User: A phenylalanine sits in a loop of this target, with aspartates nearby and a long helix alongside. The target is an HTH arsR-type domain-containing protein from Candidatus Pacearchaeota, possibly just one domain of it.

Target: MKDKSFFLQYLGDHPRIRILDFLMDNFALDFSMPQIAQGSSVAYTTLIEILPKLIKQEIIVETRKIGKSKLYKINLNNPIAKALFAIDIKLSEAAVQKEKIIV

Starting minibinder: NKLKEIIKLIIDKIKELVDKYVEIKKKGTENTIDNIIKVKEEFIKEVIEEVGDEELVKKLFTEGKDENGNKPVPKGNKEVIEMAFKELKQ

The two are predicted to dock like this:
Amino acid sequence: MKDKSFFLQYLGDHPRIRILDFLMDNFALDFSMPQIAQGSSVAYTTLIEILPKLIKQEIIVETRKIGKSKLYKINLNNPIAKALFAIDIKLSEAAVQKEKIIV
Amino acid sequence: NKLKEIIKLIIDKIKELVDKYVEIKKKGTENTIDNIIKVKEEFIKEVIEEVGDEELVKKLFTEGKDENGNKPVPKGNKEVIEMAFKELKQ
């Protein structure tokens, strides 16, 4: 099964999880809301509803503005976000082991 | 031509990042997660500086395969981490 990350498979393929999966996969970069919607495959109207909640929880942080566009990234200084990232890394390790063992 | 050179530069730096991830995982300390974060942030800064075009870098790392099925660089951090784990299993 290669069309979804193990993060989505284990935690559920929901818009909030897609947003987190995308931002953690690109944790050293920040993005505008249109870029997040495109990269996470979440409708922009859905992202507008979800992102403010993740920002209030300090799991996602606004980093800068370029022109009128605000940019956002995952806040790996937040203990919950870091724990999710650690889970994502372990799931990536498991994915490699399954591909090698299955053969 | 110019895009091919940028892609080659990024691929070479990804190989260096993979080597750093391998070393971090070999040590297996309680700082593993923090060290992975640190070296990736340094990597991205270096790539953006050398390419000189942050939006192109974001595109190359975040977009999937093109219409011909070609993926110019590994997509996102998961693929780089998987490359490192595959090397450790060798």

How do they meet?

Model: That phenylalanine, the target's F27, lies against the binder's second helix. The third helix reaches target residues L29 to F31, and the fourth runs from target D25 to V96. All structures and binding effects here are computed predictions, with no laboratory measurement behind them. Substitutions are always in the binder, and the contact partners named are the target's.

User: What does E41D/K78R do? E41 rests on A28, while K78 touches S5 and D25 and forms salt bridges with D21 and D88.

Model: This variant is predicted to bind better and becomes the best design so far. D41 only grazes the target, but R78 adds a salt bridge to D25 and a hydrogen bond to the D21 backbone. Arginine's broad guanidinium group probably suits this aspartate cluster, though the two substitutions are not separated.

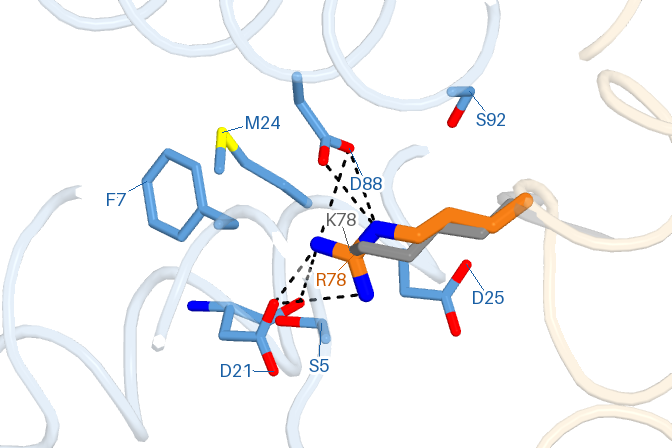
K78R among target residues D21, D25 and D88, with the old side chain gray, the new one orange and the target's residues blue. Only one of the repeated predictions is pictured each time, with dashes for its possible hydrogen bonds; some don't hold up in repeat predictions, and the text doesn't count them.

User: Building on that, what about I44M/F85V? I44 contacts A28 and L29, and the binder's F85 covers I89, S92, E93 and V96.

Model: It is expected to be a weaker binder, so neither is kept. M44 has the same partners, while V85 loses I89 and S92. Valine may be too small to span that face of the target helix.

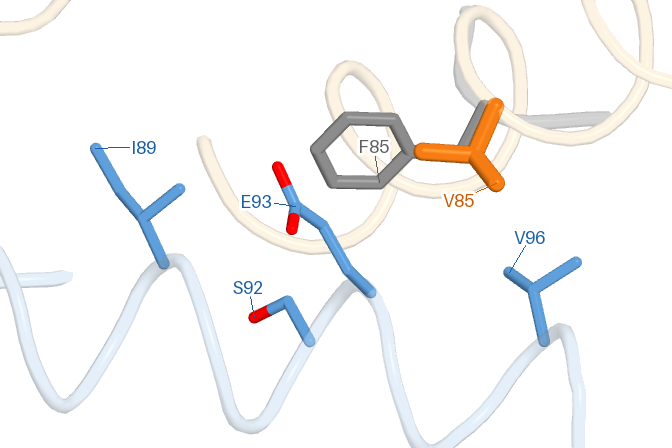
F85V beside target residues I89, S92, E93 and V96.

User: And K40R/K86H? K40 lies against F27, and K86 touches V96 and now pairs with E99.

Model: By the model, binding is far less likely. No reliable placement emerges, so there are no new contacts to read. Histidine, shorter and mostly neutral, might give up the E99 pairing, and arginine might crowd F27.

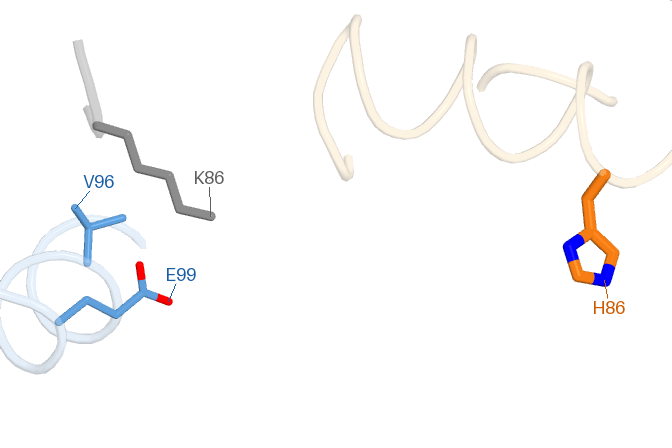
K86H near target residues V96 and E99, with the variant superposed on the earlier design's pose.

User: How does E55K/T62V/R78E/K86E fare? E55 hydrogen-bonds to Q35, T62 touches F22 and F31, R78 holds the aspartate cluster, and K86 pairs with E99.

Model: It is predicted to bind much worse. K55 has no lasting partner, V62 adds Q38, and E86 pairs with K100 instead. E78 leaves the aspartates for F6 and S92. Repulsion from the cluster is a likely cause, among several simultaneous changes.

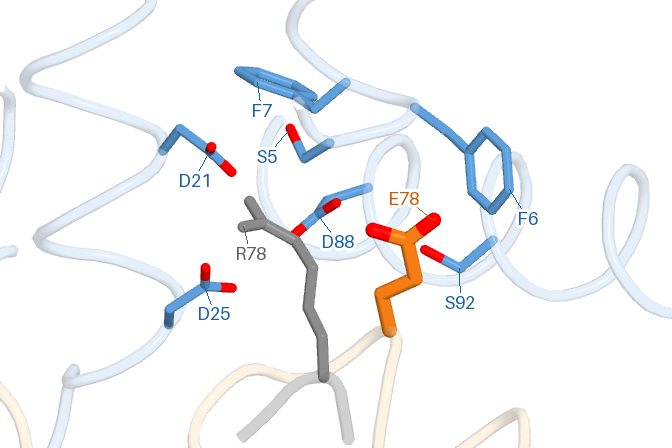
R78E with target residues F6, D21, D25, D88 and S92.

User: What about K75L/G76P, in a binder loop? K75 brushes D25, and G76 brushes D25 and N26.

Model: A much weaker binder is expected. L75 settles against D25 and P76 stays peripheral, so the contacts explain little. Proline may restrict a turn that needs glycine's flexibility, and leucine removes a positive charge near an acidic patch.

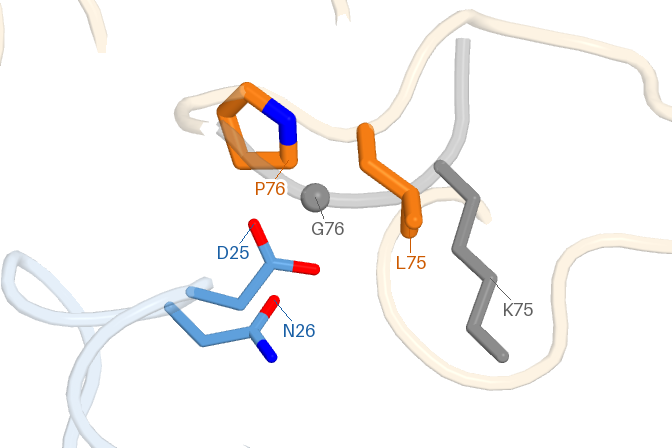
K75L and G76P next to target residues D25 and N26.

User: Suppose the variant is K40G/I44V, changing the residues that rest on F27 and on A28 and L29?

Model: That one is predicted to bind better, and both substitutions join the best design so far. G40 hardly reaches the target, V44 retains A28 and L29, and the binder's F61 gains contact with L29. Smaller side chains may let the second helix sit more comfortably against this loop.

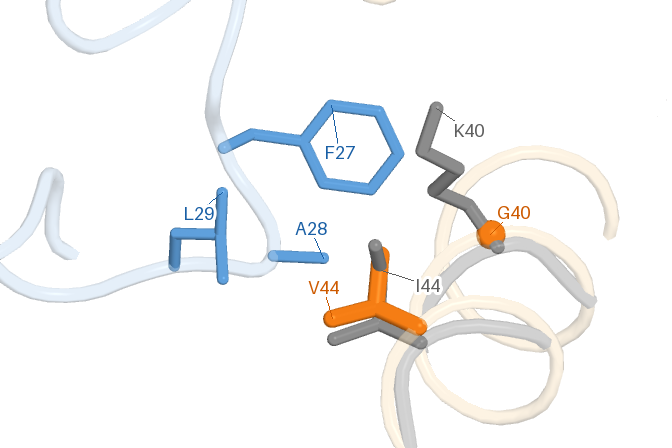
K40G and I44V facing target residues F27, A28 and L29.

User: From there, what does R78Q/F85Y do? R78 bridges D21, D25 and D88, and the binder's F85 spans I89 to V96.

Model: The model makes it less likely to bind. Q78 retains only its backbone hydrogen bond to D25, and Y85 trades I89 and S92 for Q97. Both the missing charge and the altered ring contacts could contribute.

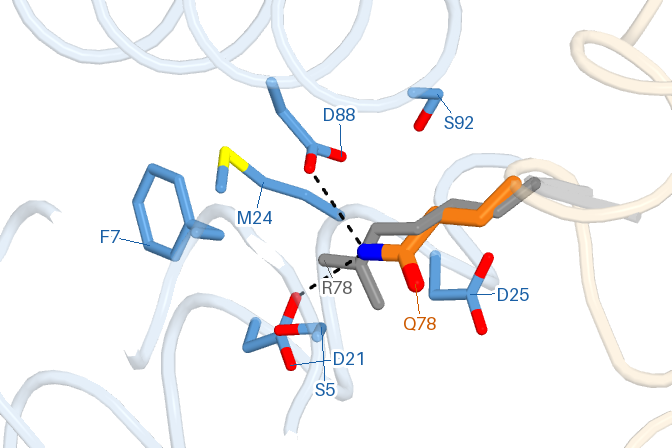
R78Q with target residues D21, D25 and D88.

User: And Y21E/I48D? Y21 only skims F27, and I48 only skims L29.

Model: It is predicted to bind far worse, with no dependable arrangement of the complex. Such light contacts hardly account for that. These residues may support the binder's own core, or acids may be unwelcome beside the target's hydrophobic loop residues.

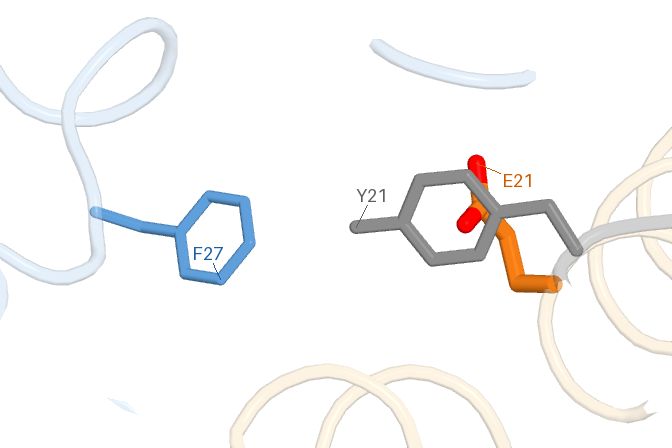
Y21E near the target's F27.

User: What happens with I33M/E54K/F61R/K75E? I33 lies against the target's K82, F85, A86 and I89. E54 pairs with R64 while close to D30, F61 touches L29, and K75 brushes D25.

Model: Binding becomes much less likely, by the model. M33 and K54 have no persistent contacts, R61 just reaches N26, and E75 pairs with K2. The binder's K58 also loses its D30 salt bridge. The interface appears broadly disrupted, with no single substitution identifiable as the cause.

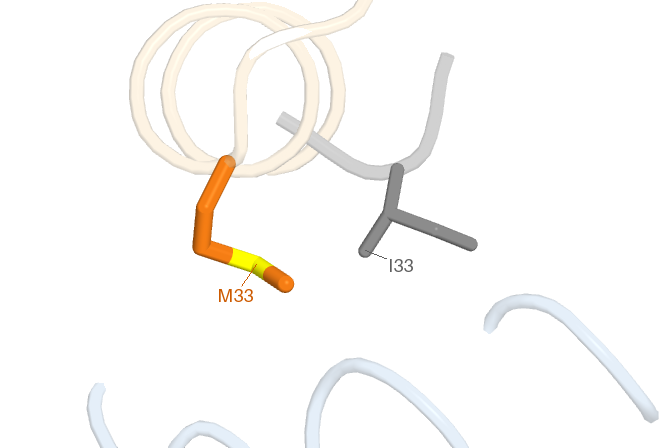
I33M, with the old binder superposed on the new pose and no target residue near enough to draw.

User: What about V44K/E54K/R78L/F85L? The old residues meet A28 and L29, R64, the aspartate cluster, and the I89 to V96 stretch, respectively.

Model: This is expected to be a far weaker binder, and the model cannot place it with confidence. Leucine cannot supply the salt bridges of R78, K54 could repel R64, and K44 brings charge to a nonpolar patch. Any of these might matter.

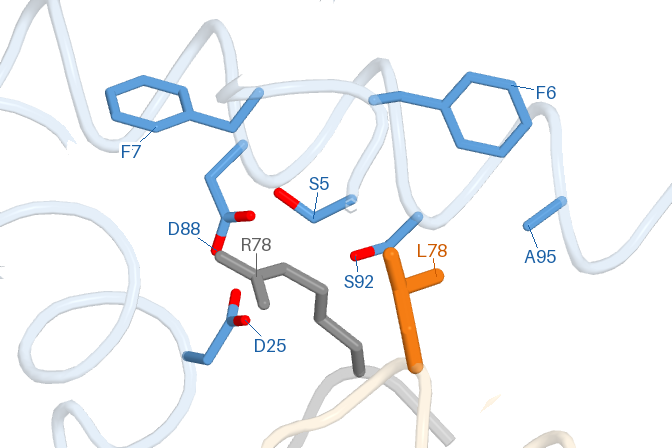
R78L with target residues D25, D88 and S92.

User: How about N77H/F85I? N77 touches F27 and hydrogen-bonds to D25 through its backbone, and the binder's F85 covers I89, S92, E93 and V96.

Model: Predicted binding is about the same, so the best design so far stands. H77 preserves the backbone bonds and adds the target's F85, while I85 loses I89 but retains S92, E93 and V96. Isoleucine may cover enough of the helix, or histidine may offset a loss.

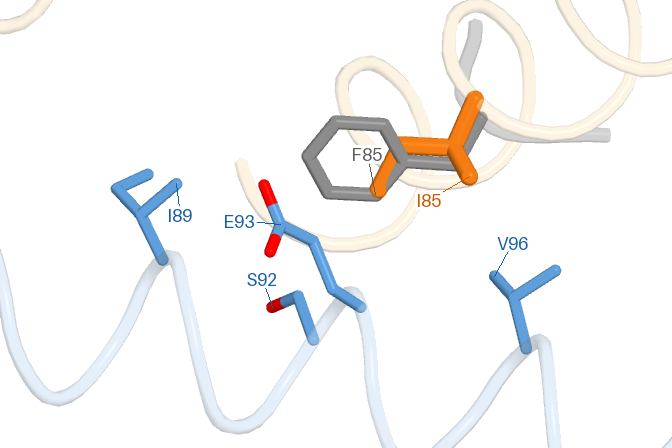
F85I beside target residues I89, S92, E93 and V96.

User: And I33V/I81K? I33 sits on the target's K82, F85, A86 and I89, and I81 also touches I89.

Model: The model finds it about equally likely to bind, and it is not carried forward. V33 gives up only K82, and K81 still lies against I89, presumably through the hydrocarbon part of its side chain. Most of the nonpolar contact survives.

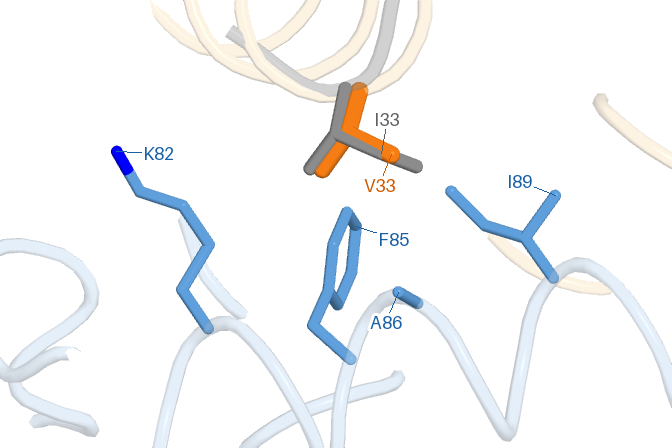
I33V against the target's K82, F85, A86 and I89.

User: What does E63H/E82D do? E63 grazes Q38, and E82 rests on V96.

Model: It is predicted to bind much worse. H63 still grazes Q38, the shorter D82 only skims S92 and V96, and the binder's R78 loses S5. These modest changes do not explain so large a drop, though aspartate's lower helix propensity might contribute.

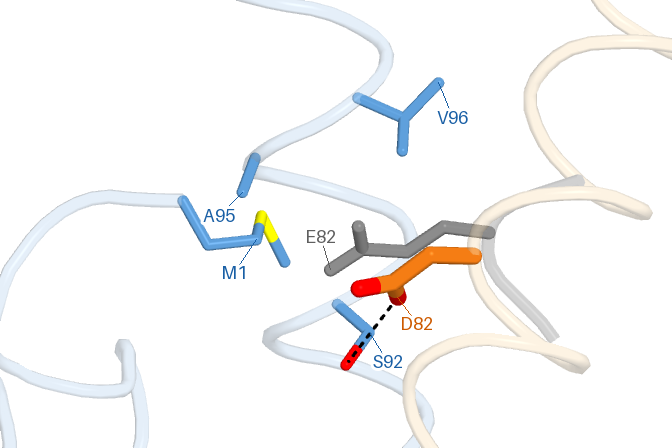
E82D near target residues S92, A95 and V96.

User: What about D41S/E55A/K58Y/K89D? D41 lightly touches F27, A28 and K73, and E55 bonds to Q35. K58 lies on L29 and F31 and pairs with D30, near R64. K89 bonds to the V96 backbone.

Model: A far weaker binder is expected, and its position on the target is uncertain. Alanine cannot make the Q35 hydrogen bond and tyrosine cannot form the D30 salt bridge, so the third helix plausibly loses its hold.

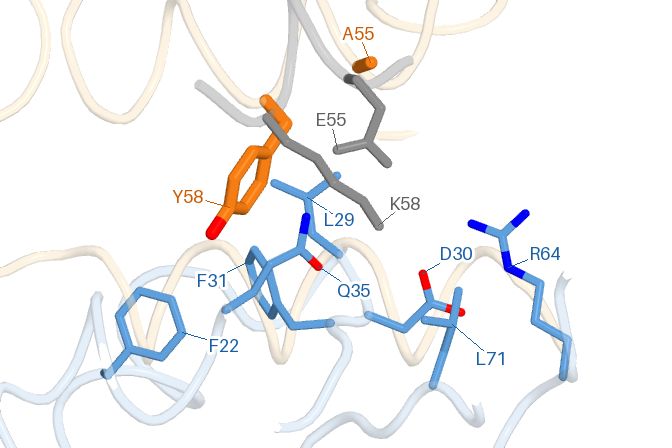
K58Y and E55A near target residues L29, D30, F31 and Q35, with the variant superposed on the earlier design's pose.

User: And G76K/R78K? G76 brushes D25 and N26, while R78 bridges the aspartates and hydrogen-bonds to D21 and D25.

Model: By the model, it is much less likely to bind. K76 pairs with D25 and K78 retains the salt bridges, but the hydrogen bonds involving backbone atoms weaken or vanish at binder positions 77 and 78. Charge alone seems insufficient. Both variants replacing G76 fare badly in the predictions, hinting that the turn's shape matters, though neither isolates it.

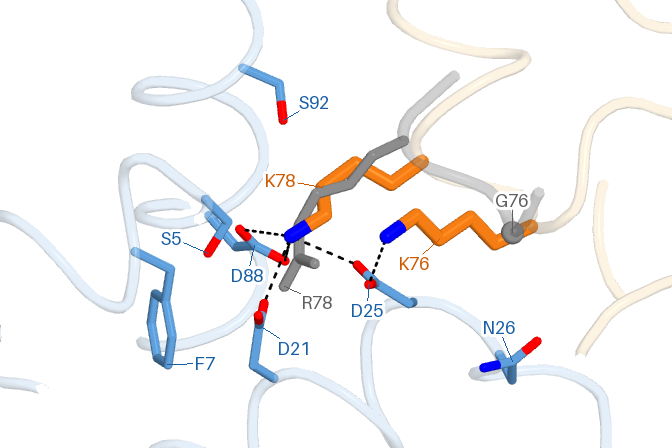
G76K and R78K with target residues D21, D25, N26 and D88.

User: How does I37Y/K58F fare? I37 nestles among the target's F27, L76 and F85, and K58 meets L29, D30 and F31.

Model: It is predicted to bind far worse. The binder shifts, neither new ring finds a stable partner, and the bond from binder E55 to Q35 disappears. Tyrosine may be too bulky for the space isoleucine fills, and phenylalanine has no charge to offer D30.

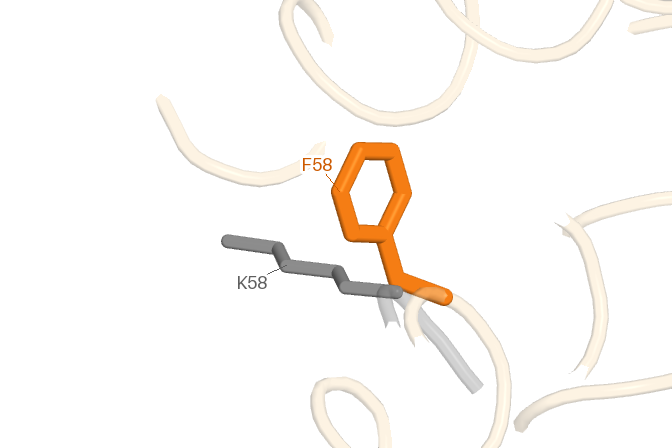
K58F, with the old binder superposed on the new pose and no target residue within drawing range.

User: What about I81K/K89L? I81 touches I89, and K89 hydrogen-bonds to the V96 backbone.

Model: Expected binding is essentially unchanged, so the best design so far stays. K81 holds on to I89 and adds a salt bridge with D88, while L89 moves to Q97. The binder's R78 loses its bond to the D21 backbone, so gains and losses may cancel.

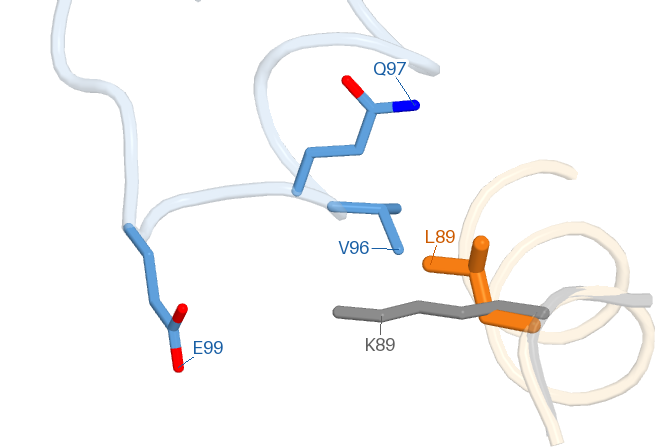
K89L near target residues V96, Q97 and E99.

User: And I11K/T29D/F61L/N77F? I11 and T29 have no regular target partners, F61 touches L29, and N77 touches F27 and bonds to D25 through its backbone.

Model: This variant is predicted to bind better and becomes the best design so far. K11 and D29 stay off the interface, and L61 only skims N26 and L29. F77 preserves the backbone bonds and lies along D25, N26, F27 and A28, while the binder's D41 gains a salt bridge with K73. The ring's wider coverage is a plausible reason, although it is not tested alone.

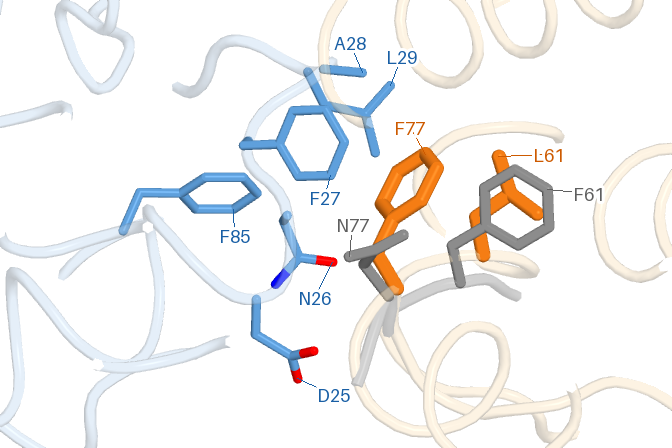
N77F and F61L along target residues D25 to L29.

User: Which design is best overall, and what does this target want?

Model: That last variant, which carries I11K/T29D/K40G/E41D/I44V/F61L/N77F/K78R. It is predicted to bind far better than the start, with a confidently modelled interface.

Final design: NKLKEIIKLIKDKIKELVDKYVEIKKKGDENTIDNIIKVGDEFVKEVIEEVGDEELVKKLLTEGKDENGNKPVPKGFREVIEMAFKELKQ

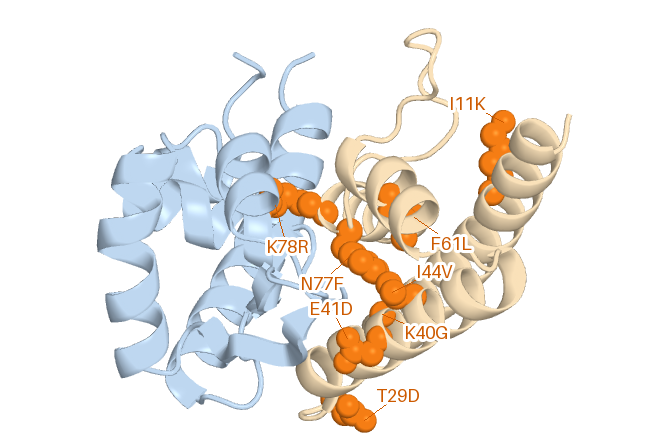
The final complex, with the target pale blue, the binder pale orange and side chains that differ from the start as orange spheres.

The predictions favor arginine at binder position 78, facing the target's D21, D25 and D88, with the backbone of positions 77 and 78 bonded to D25. Along the target's F27 loop, they favor an aromatic ring at 77 and small residues at 40 and 44. Branched hydrophobic side chains at 33 and 37 suit the patch around the target's F85, and phenylalanine at binder position 85 covers I89 to V96, with isoleucine possibly tolerated. Around the edges, binder D41, E54, K58 and K86 pair with K73, R64, D30 and E99, and E55 bonds to Q35.

The predictions disfavor variants that remove the positive charge at 58 or 78, replace G76, enlarge 37, shorten E82 or put acids at 21 and 48. Because every variant combines substitutions, these preferences for individual positions remain inferences.